Antibody designs against V-type ATP synthase subunit F

The target was V-type ATP synthase subunit F from a Candidatus Woesearchaeota archaeon.

Target sequence: MELAVIGREDFCLGFSLAGVRNVFETESPADSLGKVFENAGVGVVVFDESLAEKLDEFEKAKIEASVMPVFVMLSLKEERDDLKRMIKKTLGIEL

Starting antibody Fv, numbered sequentially along its heavy (H:) and light (L:) chains: VH: EVQLLESGGGLVQPGGSLRLSCAASGITFSDGRWMYWVRQAPGKGLEWIGSIYLSSESSTYYADSAKGRFTISRDNSKNTLYLQMNSLRAEDTAVYYCARGGSSQPGFFALWGQGTLVTVSS VL: DIQMTQSPSSLSASVGDRVTITCQASESVTGNFLAWYQQKPGKAPKLLIYRVSNLESGVPSRFSGSGSGTDFTLTISSLQPEDFATYYCQQDSLSLPRGITFGGGTKVEIK

In silico complex, binder last:
Amino acid sequence: MELAVIGREDFCLGFSLAGVRNVFETESPADSLGKVFENAGVGVVVFDESLAEKLDEFEKAKIEASVMPVFVMLSLKEERDDLKRMIKKTLGIEL
Amino acid sequence: EVQLLESGGGLVQPGGSLRLSCAASGITFSDGRWMYWVRQAPGKGLEWIGSIYLSSESSTYYADSAKGRFTISRDNSKNTLYLQMNSLRAEDTAVYYCARGGSSQPGFFALWGQGTLVTVSS
Amino acid sequence: DIQMTQSPSSLSASVGDRVTITCQASESVTGNFLAWYQQKPGKAPKLLIYRVSNLESGVPSRFSGSGSGTDFTLTISSLQPEDFATYYCQQDSLSLPRGITFGGGTKVEIK
């Protein structure tokens, strides 16, 4: 089970520096959503909350209802430890 | 246990109107779920008619064949979904099903009612 | 709208046969939001498979789904007497245009 990230450039930078392999840097998340849903190896998607306004109600419903992959909506944070804590809490996965 | 029961079908003349009901049990209409209407003409395949997202705003979406003629609504106090059909045509003759999406997967029809027959004939 | 073309429209098979039904989309079904339903005469459809390959709870493991993009397959590995029915595919692609569509159905009959 792998982690994927969808977000704007500044959101994605921290995840790339932390060694995450599946990083989708975008201003238009629809294509990236398709790719993560199609990838059976992805169990967690960290989604840049600032992109939520770019989603329609159908896309939001699919994200909210999804259990494989599960979506974690996050904003930019100062602390990497907060993010690791949230992912571990949500899925029990160590980064 | 969630169950769906359609009612209100019958014989109607072209140009007429009919309101279908879908009574739900085991679900509260404030639960953030998608509900659907799907029809099947006799001896034919399945056709999606429209969707409603059960929320405070209750967004609705319709197939091209239904736009402008059919309206999906709900009554939370009766735990009931409605399909108002206006300007009915012979090609609207079908069994009408209401359906609910799965708990974890919207866009799929996990739970179906038994259907109600609408016949549009002069 | 994404149009779903289902093949064959009907087939005859014997108990124990391997049955394969295909569904082809006019455009990519983005996110693999594709499902398969079984319908017996006079009954509502029953969800068998969602998101291409996931079995709905209570569905026998002889049913399987595969495919991606525009080409999808439902397979019944060893046909049972209760499997004689009509089967439908259905898409709800993430990409535009929005609209849920079904295939035309495949009737599986006793040979």
């Amino acid at each position: 089970m792998e982690l994927a990230v969808i977000g704007r450039e500044d959101f994605c930078l921290g995840f790339s520096l932390a060694g995450v392999r599946n990083v989708f840097e975008t201003e238009s998340p629809a294509d990236s959503l398709g790719k993560v849903f199609e990838n059976a190896g992805v169990g967690v998607v960290v989604f840049d909350e600032s992109l939520a306004e770019k989603l329609d109600e159908f896309e939001k419903a699919k994200i909210e209802a999804s259990v494989m992959p599960v979506f974690v909506m996050l904003s930019l944070k100062e602390e990497r430890d907060d993010l690791k804590r949230m992912i571990k809490k949500t899925l029990g996965i160590e980064l | 246990e969630v169950q769906l029961l359609e009612s209100g079908g019958g014989l109607v003349q072209p140009g007429g109107s009919l309101r279908l009901s879908c009574a739900a049990s085991g679900i509260t209409f404030s639960d953030g779920r998608w509900m659907y209407w799907v029809r099947q003409a006799p001896g034919k395949g399945l056709e999606w008619i429209g969707s409603i997202y059960l929320s405070s705003e209750s967004s609705t979406y319709y197939a091209d064949s239904a736009k402008g003629r059919f309206t999906i609504s709900r009554d939370n106090s009766k735990n009931t979904l409605y399909l108002q059909m206006n300007s009915l045509r012979a090609e609207d003759t079908a069994v009408y099903y209401c359906a609910r999406g799965g708990s974890s997967q919207p866009g799929f029809f996990a739970l179906w009612g038994q259907g109600t027959l609408v016949t549009v004939s002069s | 709208d994404i149009q779903m073309t289902q093949s064959p429209s009907s087939l005859s098979a014997s108990v124990g046969d391997r049955v394969t039904i295909t569904c082809q989309a006019s455009e990519s079904v983005t996110g693999n939001f594709l499902a398969w339903y079984q319908q017996k005469p006079g009954k509502a459809p029953k969800l068998l498979i969602y998101r291409v390959s996931n079995l709905e709870s209570g569905v026998p493991s002889r049913f399987s789904g595969s495919g991606s993009g525009t080409d999808f397959t439902l397979t019944i590995s060893s046909l049972q007497p209760e499997d004689f029915a009509t089967y439908y595919c259905q898409q709800d692609s993430l990409s535009l245009p929005r609209g849920i569509t079904f295939g035309g159905g495949t009737k599986v009959e006793i040979k």

All structures and binding changes described here were computed predictions, not laboratory measurements.

The first design carried H:p.Trp34Phe in CDR-H1, where tryptophan lay against target Ala61. The swap was predicted to stabilize the complex and became the baseline, the best design so far, on which subsequent swaps were made. Phenylalanine touched both Ala61 and Ala65, and H:Pro106 gained contact with target Ser66. The smaller ring probably fitted this alanine-rich helix face better.

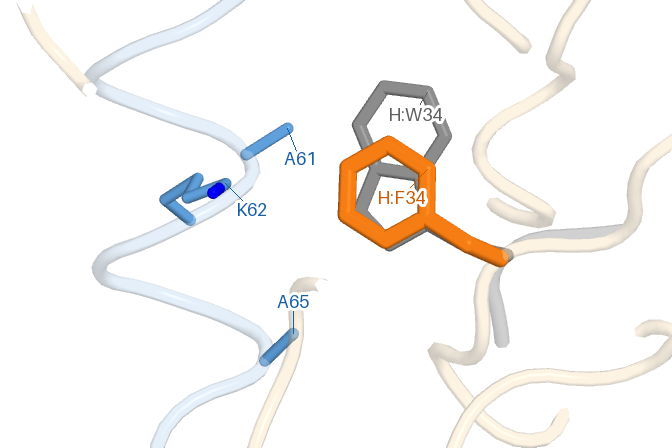
H:p.Trp34Phe by target Ala61, Lys62 and Ala65, with the old side chain gray, the new orange and target residues blue. The close-ups each come from a single predicted structure, whose polar contacts are dashed; the description keeps to bonds found in a majority of the models.

L:p.Gly31Thr replaced a CDR-L1 glycine whose backbone hydrogen-bonded to target Glu38. Predicted binding was far weaker. The complex could not be modelled with confidence, so any explanation is tentative, but the loop may need a backbone shape that glycine adopts more easily.

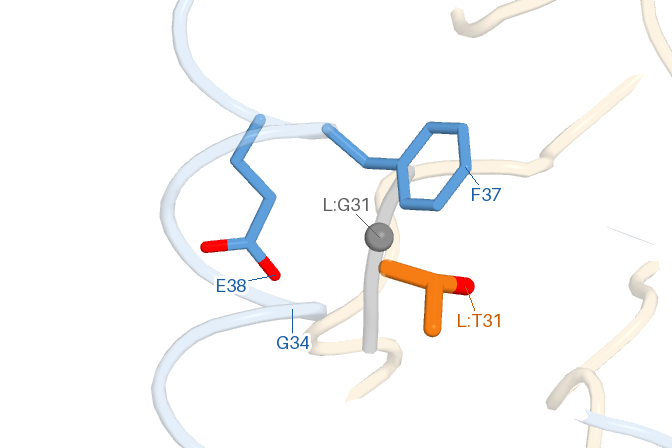
L:p.Gly31Thr overlaid on the earlier pose, near target Gly34, Phe37 and Glu38.

L:p.Arg98Gly removed a CDR-L3 side chain that formed salt bridges with target Asp56 and Glu59 and rested on Phe58. This was predicted to destabilize the complex greatly. Glycine made no lasting contact, and a new one between H:Tyr61 and target Glu57 apparently could not replace the charge pairing.

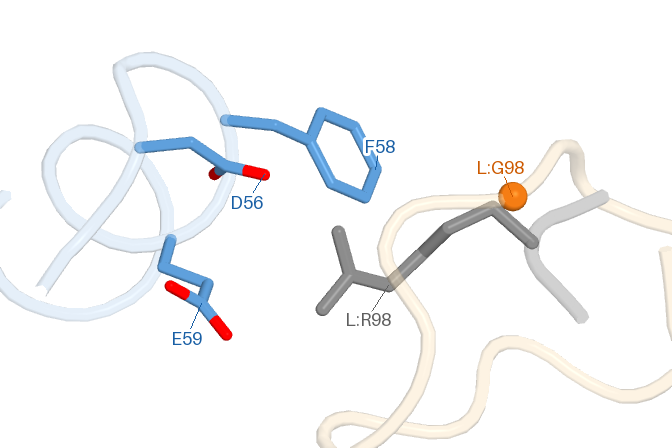
L:p.Arg98Gly with target Asp56, Phe58 and Glu59.

L:p.Arg98Ser put a small polar residue in place of the same salt-bridging arginine. Predicted binding was weaker. Serine only grazed target Phe58, and H:Tyr53 lost its hydrogen bond to target Glu64. The missing charge was the likely cost, though the contacts did not clearly explain why serine fared less poorly than glycine.

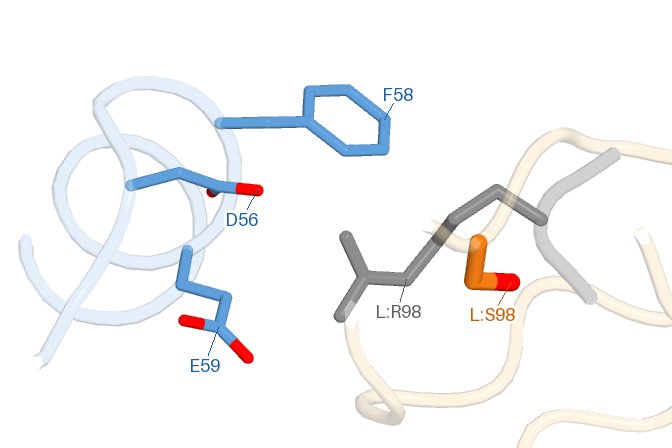
L:p.Arg98Ser with target Asp56, Phe58 and Glu59.

In CDR-L3, L:p.Ser93Tyr enlarged a residue that just brushed target Phe58. The model predicted much weaker binding. Tyrosine hardly reached Phe58 and Lys62, while L:Arg98 lost its hold on target Asp56 and Phe58. The bulky ring may have disturbed the loop that positions this arginine.

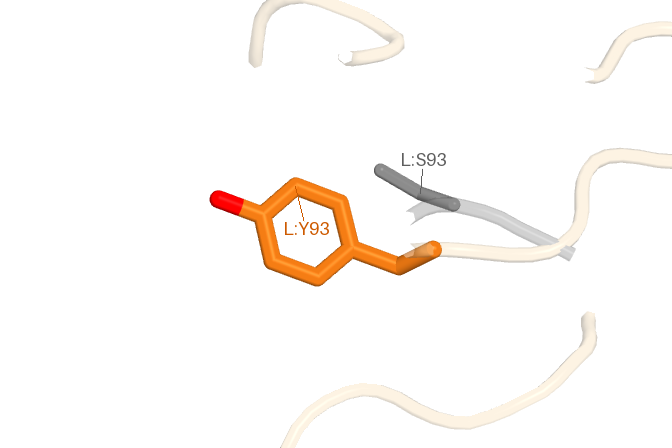
L:p.Ser93Tyr, with no target residue close enough to be drawn.

L:p.Arg98Pro exchanged the arginine bridging target Asp56 and Glu59 for a rigid, uncharged residue. A large destabilization was predicted. Proline merely skimmed Phe58, and L:Phe33 lost contact with target Lys62. Rigidity was seemingly no substitute for reach and charge.

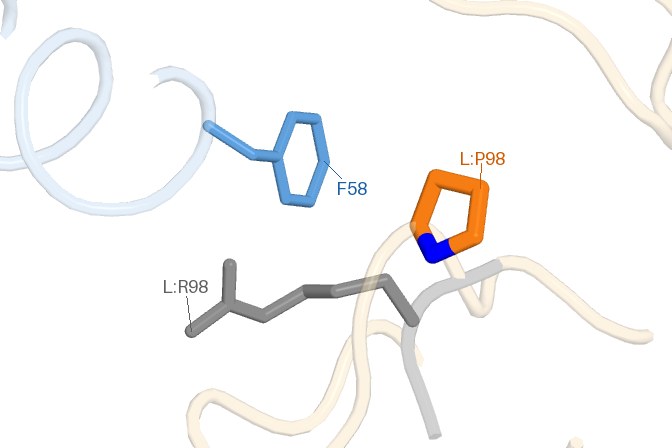
L:p.Arg98Pro by target Phe58, with the old binder overlaid on the new pose.

L:p.Leu96Arg altered a CDR-L3 leucine that had no consistent contact with the target. Predicted binding was stronger, and this design became the baseline. The arginine formed a salt bridge with target Asp56, probably helping by bringing more positive charge to an acidic patch without sacrificing an existing contact.

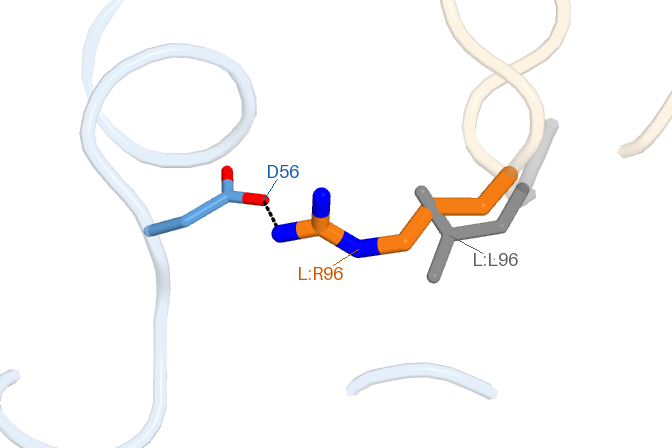
L:p.Leu96Arg with target Asp56.

L:p.Arg98Pro was then made on this baseline, where L:Arg98 still engaged target Asp56, Phe58 and Glu59. It was predicted to destabilize the complex, though less severely than before. Proline lay against Phe58 but formed no salt bridges. L:Arg96 may have cushioned the loss.

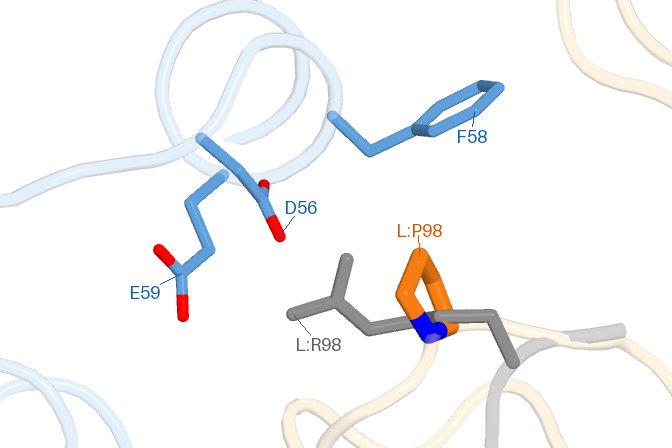
L:p.Arg98Pro with target Asp56, Phe58 and Glu59.

L:p.Asp92Asn neutralized a CDR-L3 aspartate that touched target Phe58 and formed a salt bridge with Lys62. Predicted binding weakened. Only a backbone hydrogen bond to Lys62 took their place, and heavy-chain hydrogen bonds to target Glu64 and Val67 disappeared. Since the two side chains are similar in size, charge was probably what mattered.

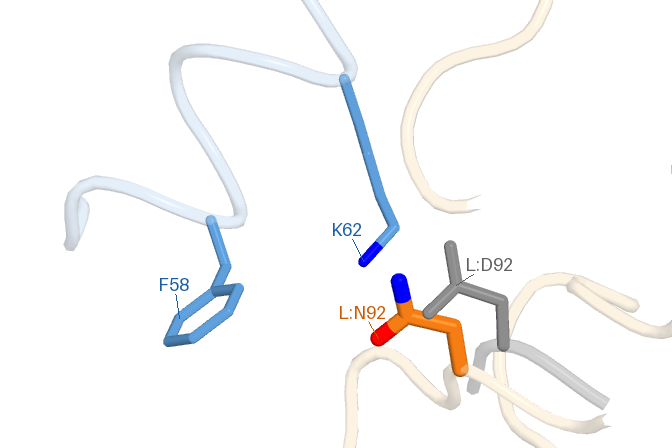
L:p.Asp92Asn with target Phe58 and Lys62.

L:p.Arg98Ala trimmed the arginine spanning target Asp56, Phe58 and Glu59 to a methyl group. Predicted binding fell sharply. Alanine scarcely touched Phe58. L:Arg96 was present here too, so it did not appear to be a dependable replacement for L:Arg98.

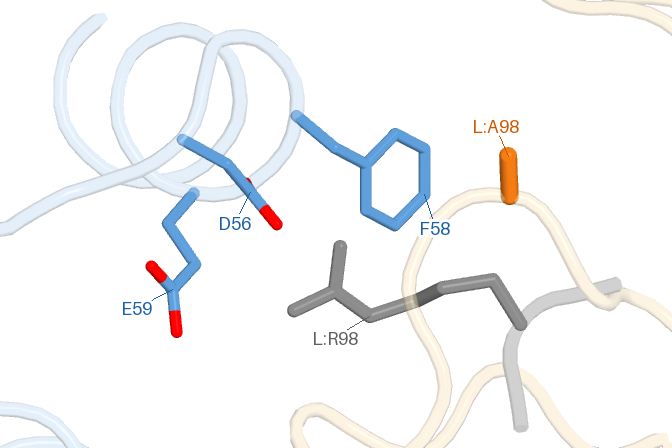
L:p.Arg98Ala with target Asp56, Phe58 and Glu59.

L:p.Thr30His changed a CDR-L1 threonine in glancing contact with target Gly34 and Glu38. The swap was predicted to destabilize the complex. Histidine sat against target Asp31 and Gly34, so the contacts offered no clear explanation; closer contact did not by itself mean stronger predicted binding.

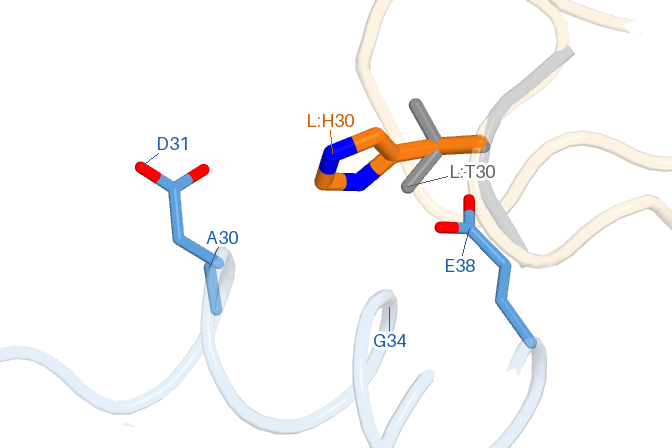
L:p.Thr30His with target Ala30, Asp31, Gly34 and Glu38.

H:p.Pro106Val replaced a CDR-H3 proline resting on target Lys62, Ala65 and Ser66. Predicted binding was essentially unchanged, and the baseline was kept. Valine shifted toward Ala61 and Lys62, while H:Tyr53 traded target Ala61 and Glu64 for Glu57. Either compact nonpolar residue seemed acceptable here.

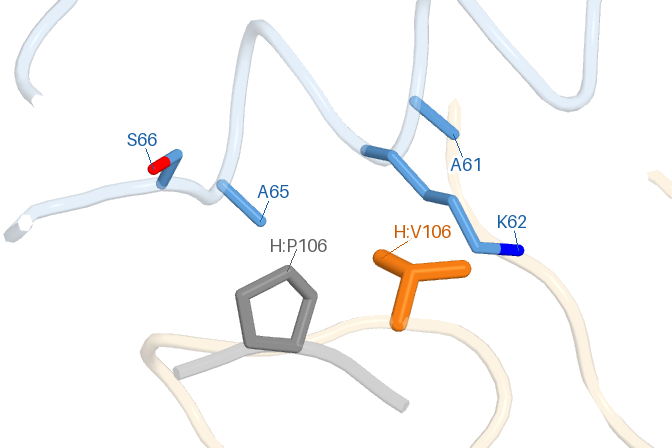
H:p.Pro106Val with target Ala61, Lys62, Ala65 and Ser66.

L:p.Phe33His made a CDR-L1 ring more polar where it lay against target Phe37 and Lys62. This was predicted to destabilize the complex severely. Histidine still touched Phe37 and hydrogen-bonded to Lys62, but other binder contacts with target Phe58, Ser66 and Val67 were lost. Burying a polar ring may have cost more than the hydrogen bond returned.

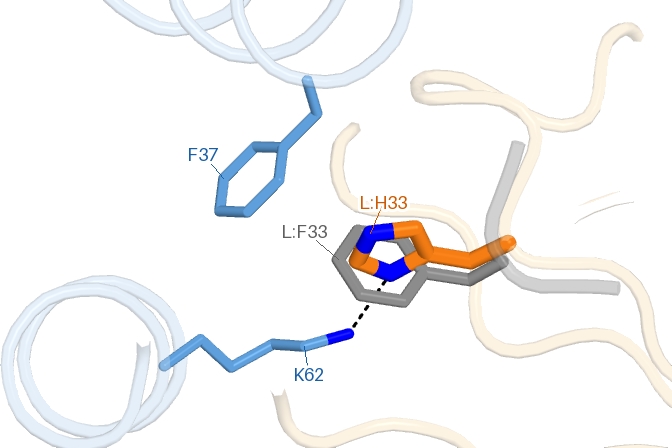
L:p.Phe33His with target Phe37 and Lys62.

L:p.Leu94Phe enlarged a CDR-L3 leucine nestled against target Leu33, Phe37 and Lys62. Predicted binding held about level, so the baseline stayed. The ring also reached target Ala30 and Glu59, but L:Phe33 lost Lys62 and L:Asp92 lost Phe58. Gains and losses may have cancelled.

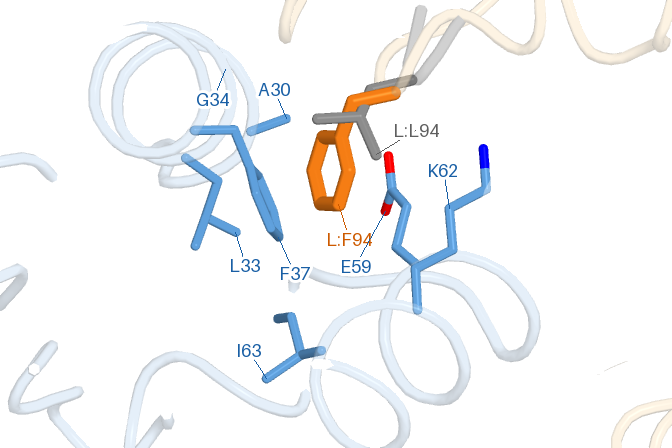
L:p.Leu94Phe among target residues including Leu33, Phe37, Glu59 and Lys62.

L:p.Asp92Glu lengthened the acidic side chain that met target Phe58 and paired with Lys62. No appreciable change in binding was predicted, and the swap was not kept. Glutamate preserved both interactions. Together with the asparagine design, this suggested that charge mattered more than length.

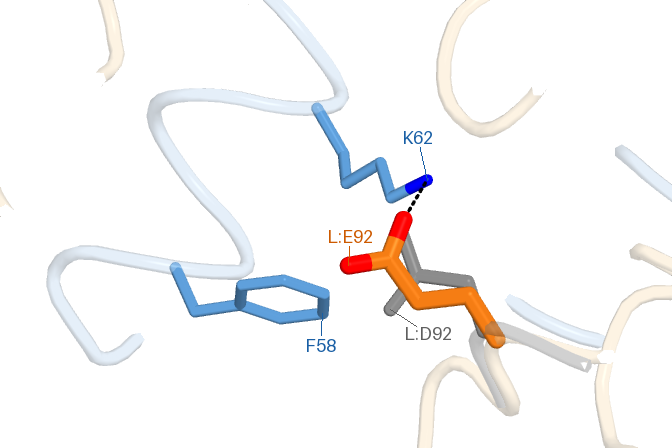
L:p.Asp92Glu with target Phe58 and Lys62.

L:p.Phe33Val replaced the ring contacting target Phe37 and Lys62 with a short, branched side chain. Predicted binding was weaker. Valine had no persistent contact, and L:Leu94 came away from target Leu33. Considering histidine too, this position appeared to need both size and nonpolar character.

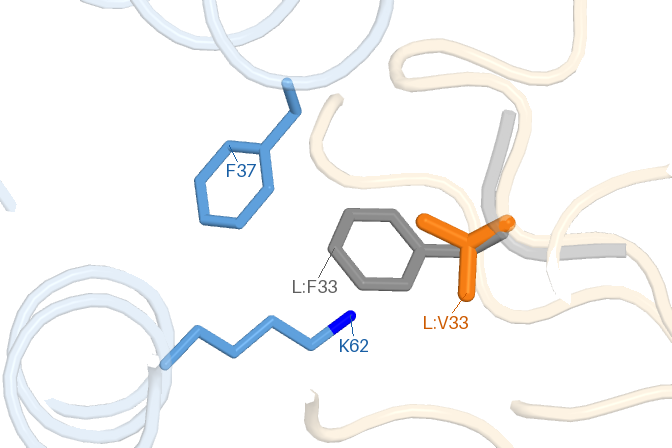
L:p.Phe33Val with target Phe37 and Lys62.

H:p.Gly107Phe added a ring in CDR-H3, where glycine only grazed target Lys62. It was predicted to stabilize the complex and became the baseline. Phenylalanine covered target Lys62, Ala65 and Ser66, although H:Ser104 and H:Gln105 lost hydrogen bonds to the backbone of target Val67 and Met68. Burying more surface at the helix end probably outweighed those losses.

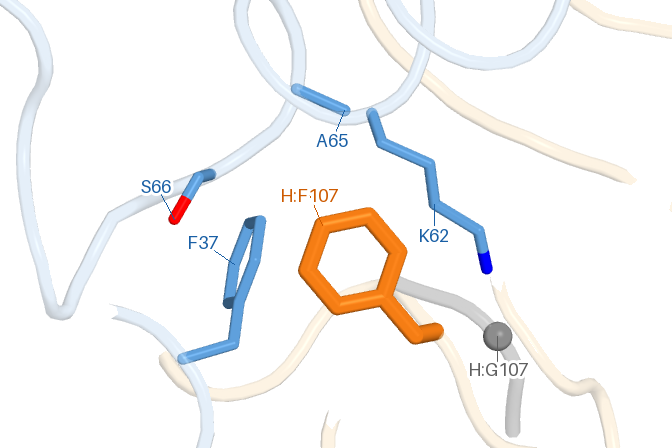
H:p.Gly107Phe with target Phe37, Lys62, Ala65 and Ser66.

L:p.Arg98Tyr placed a large, uncharged ring where arginine bridged target Asp56 and Glu59 and lay on Phe58. Predicted binding was weaker. Tyrosine only brushed Asp56, suggesting that bulk could not stand in for a long, positively charged side chain.

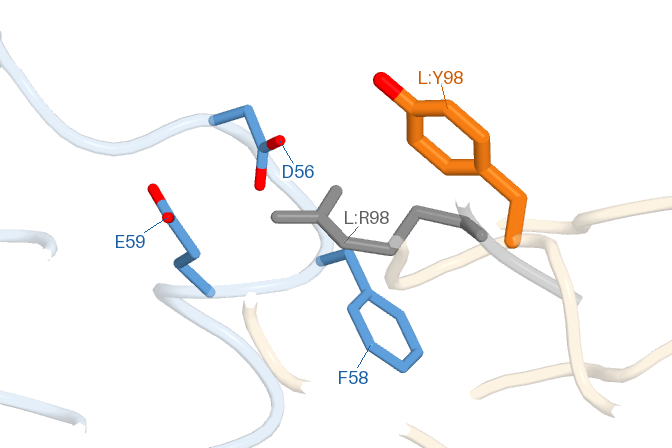
L:p.Arg98Tyr with target Asp56, Phe58 and Glu59.

The best design overall combined H:p.Trp34Phe/H:p.Gly107Phe/L:p.Leu96Arg. Its predicted binding was far stronger than that of the starting antibody, and its interface was modelled with confidence.

Final sequence: VH: EVQLLESGGGLVQPGGSLRLSCAASGITFSDGRFMYWVRQAPGKGLEWIGSIYLSSESSTYYADSAKGRFTISRDNSKNTLYLQMNSLRAEDTAVYYCARGGSSQPFFFALWGQGTLVTVSS VL: DIQMTQSPSSLSASVGDRVTITCQASESVTGNFLAWYQQKPGKAPKLLIYRVSNLESGVPSRFSGSGSGTDFTLTISSLQPEDFATYYCQQDSLSRPRGITFGGGTKVEIK

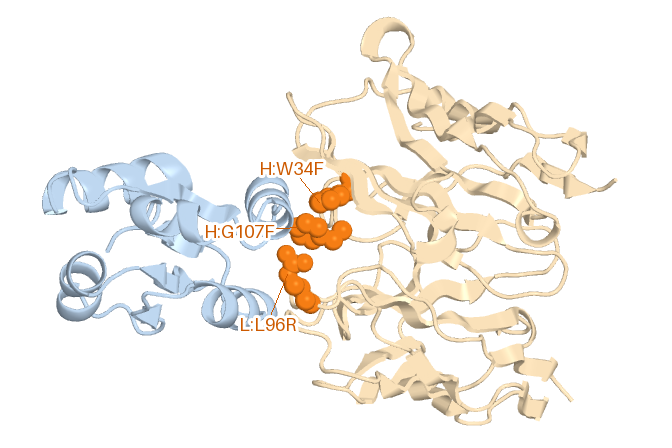
The final complex, with the target pale blue, the binder pale orange and side chains differing from the start as orange spheres.

For this target, the predictions favored matched charges around a nonpolar center. Target Asp56 and Glu59 called for arginine at L:98, with another at L:96 reinforcing the pairing with Asp56. Target Lys62 called for aspartate or glutamate at L:92. The patch formed by target Leu33, Phe37 and the stem of Lys62 suited phenylalanine at L:33 and leucine or phenylalanine at L:94. The surface from target Ala61 to Ser66 suited phenylalanines at H:34 and H:107, with proline or valine at H:106.

The final model also had L:Gly31 hydrogen-bonded to target Glu38, L:Arg51 to the backbone of target Phe37 and Met68, and H:Tyr53 to target Glu64, while H:Tyr61 rested on target Phe58; of these binder residues, only the glycine was varied. The predictions argued against uncharged residues at L:98 or L:92, a smaller or more polar residue at L:33, and added bulk at L:30, L:31 or L:93.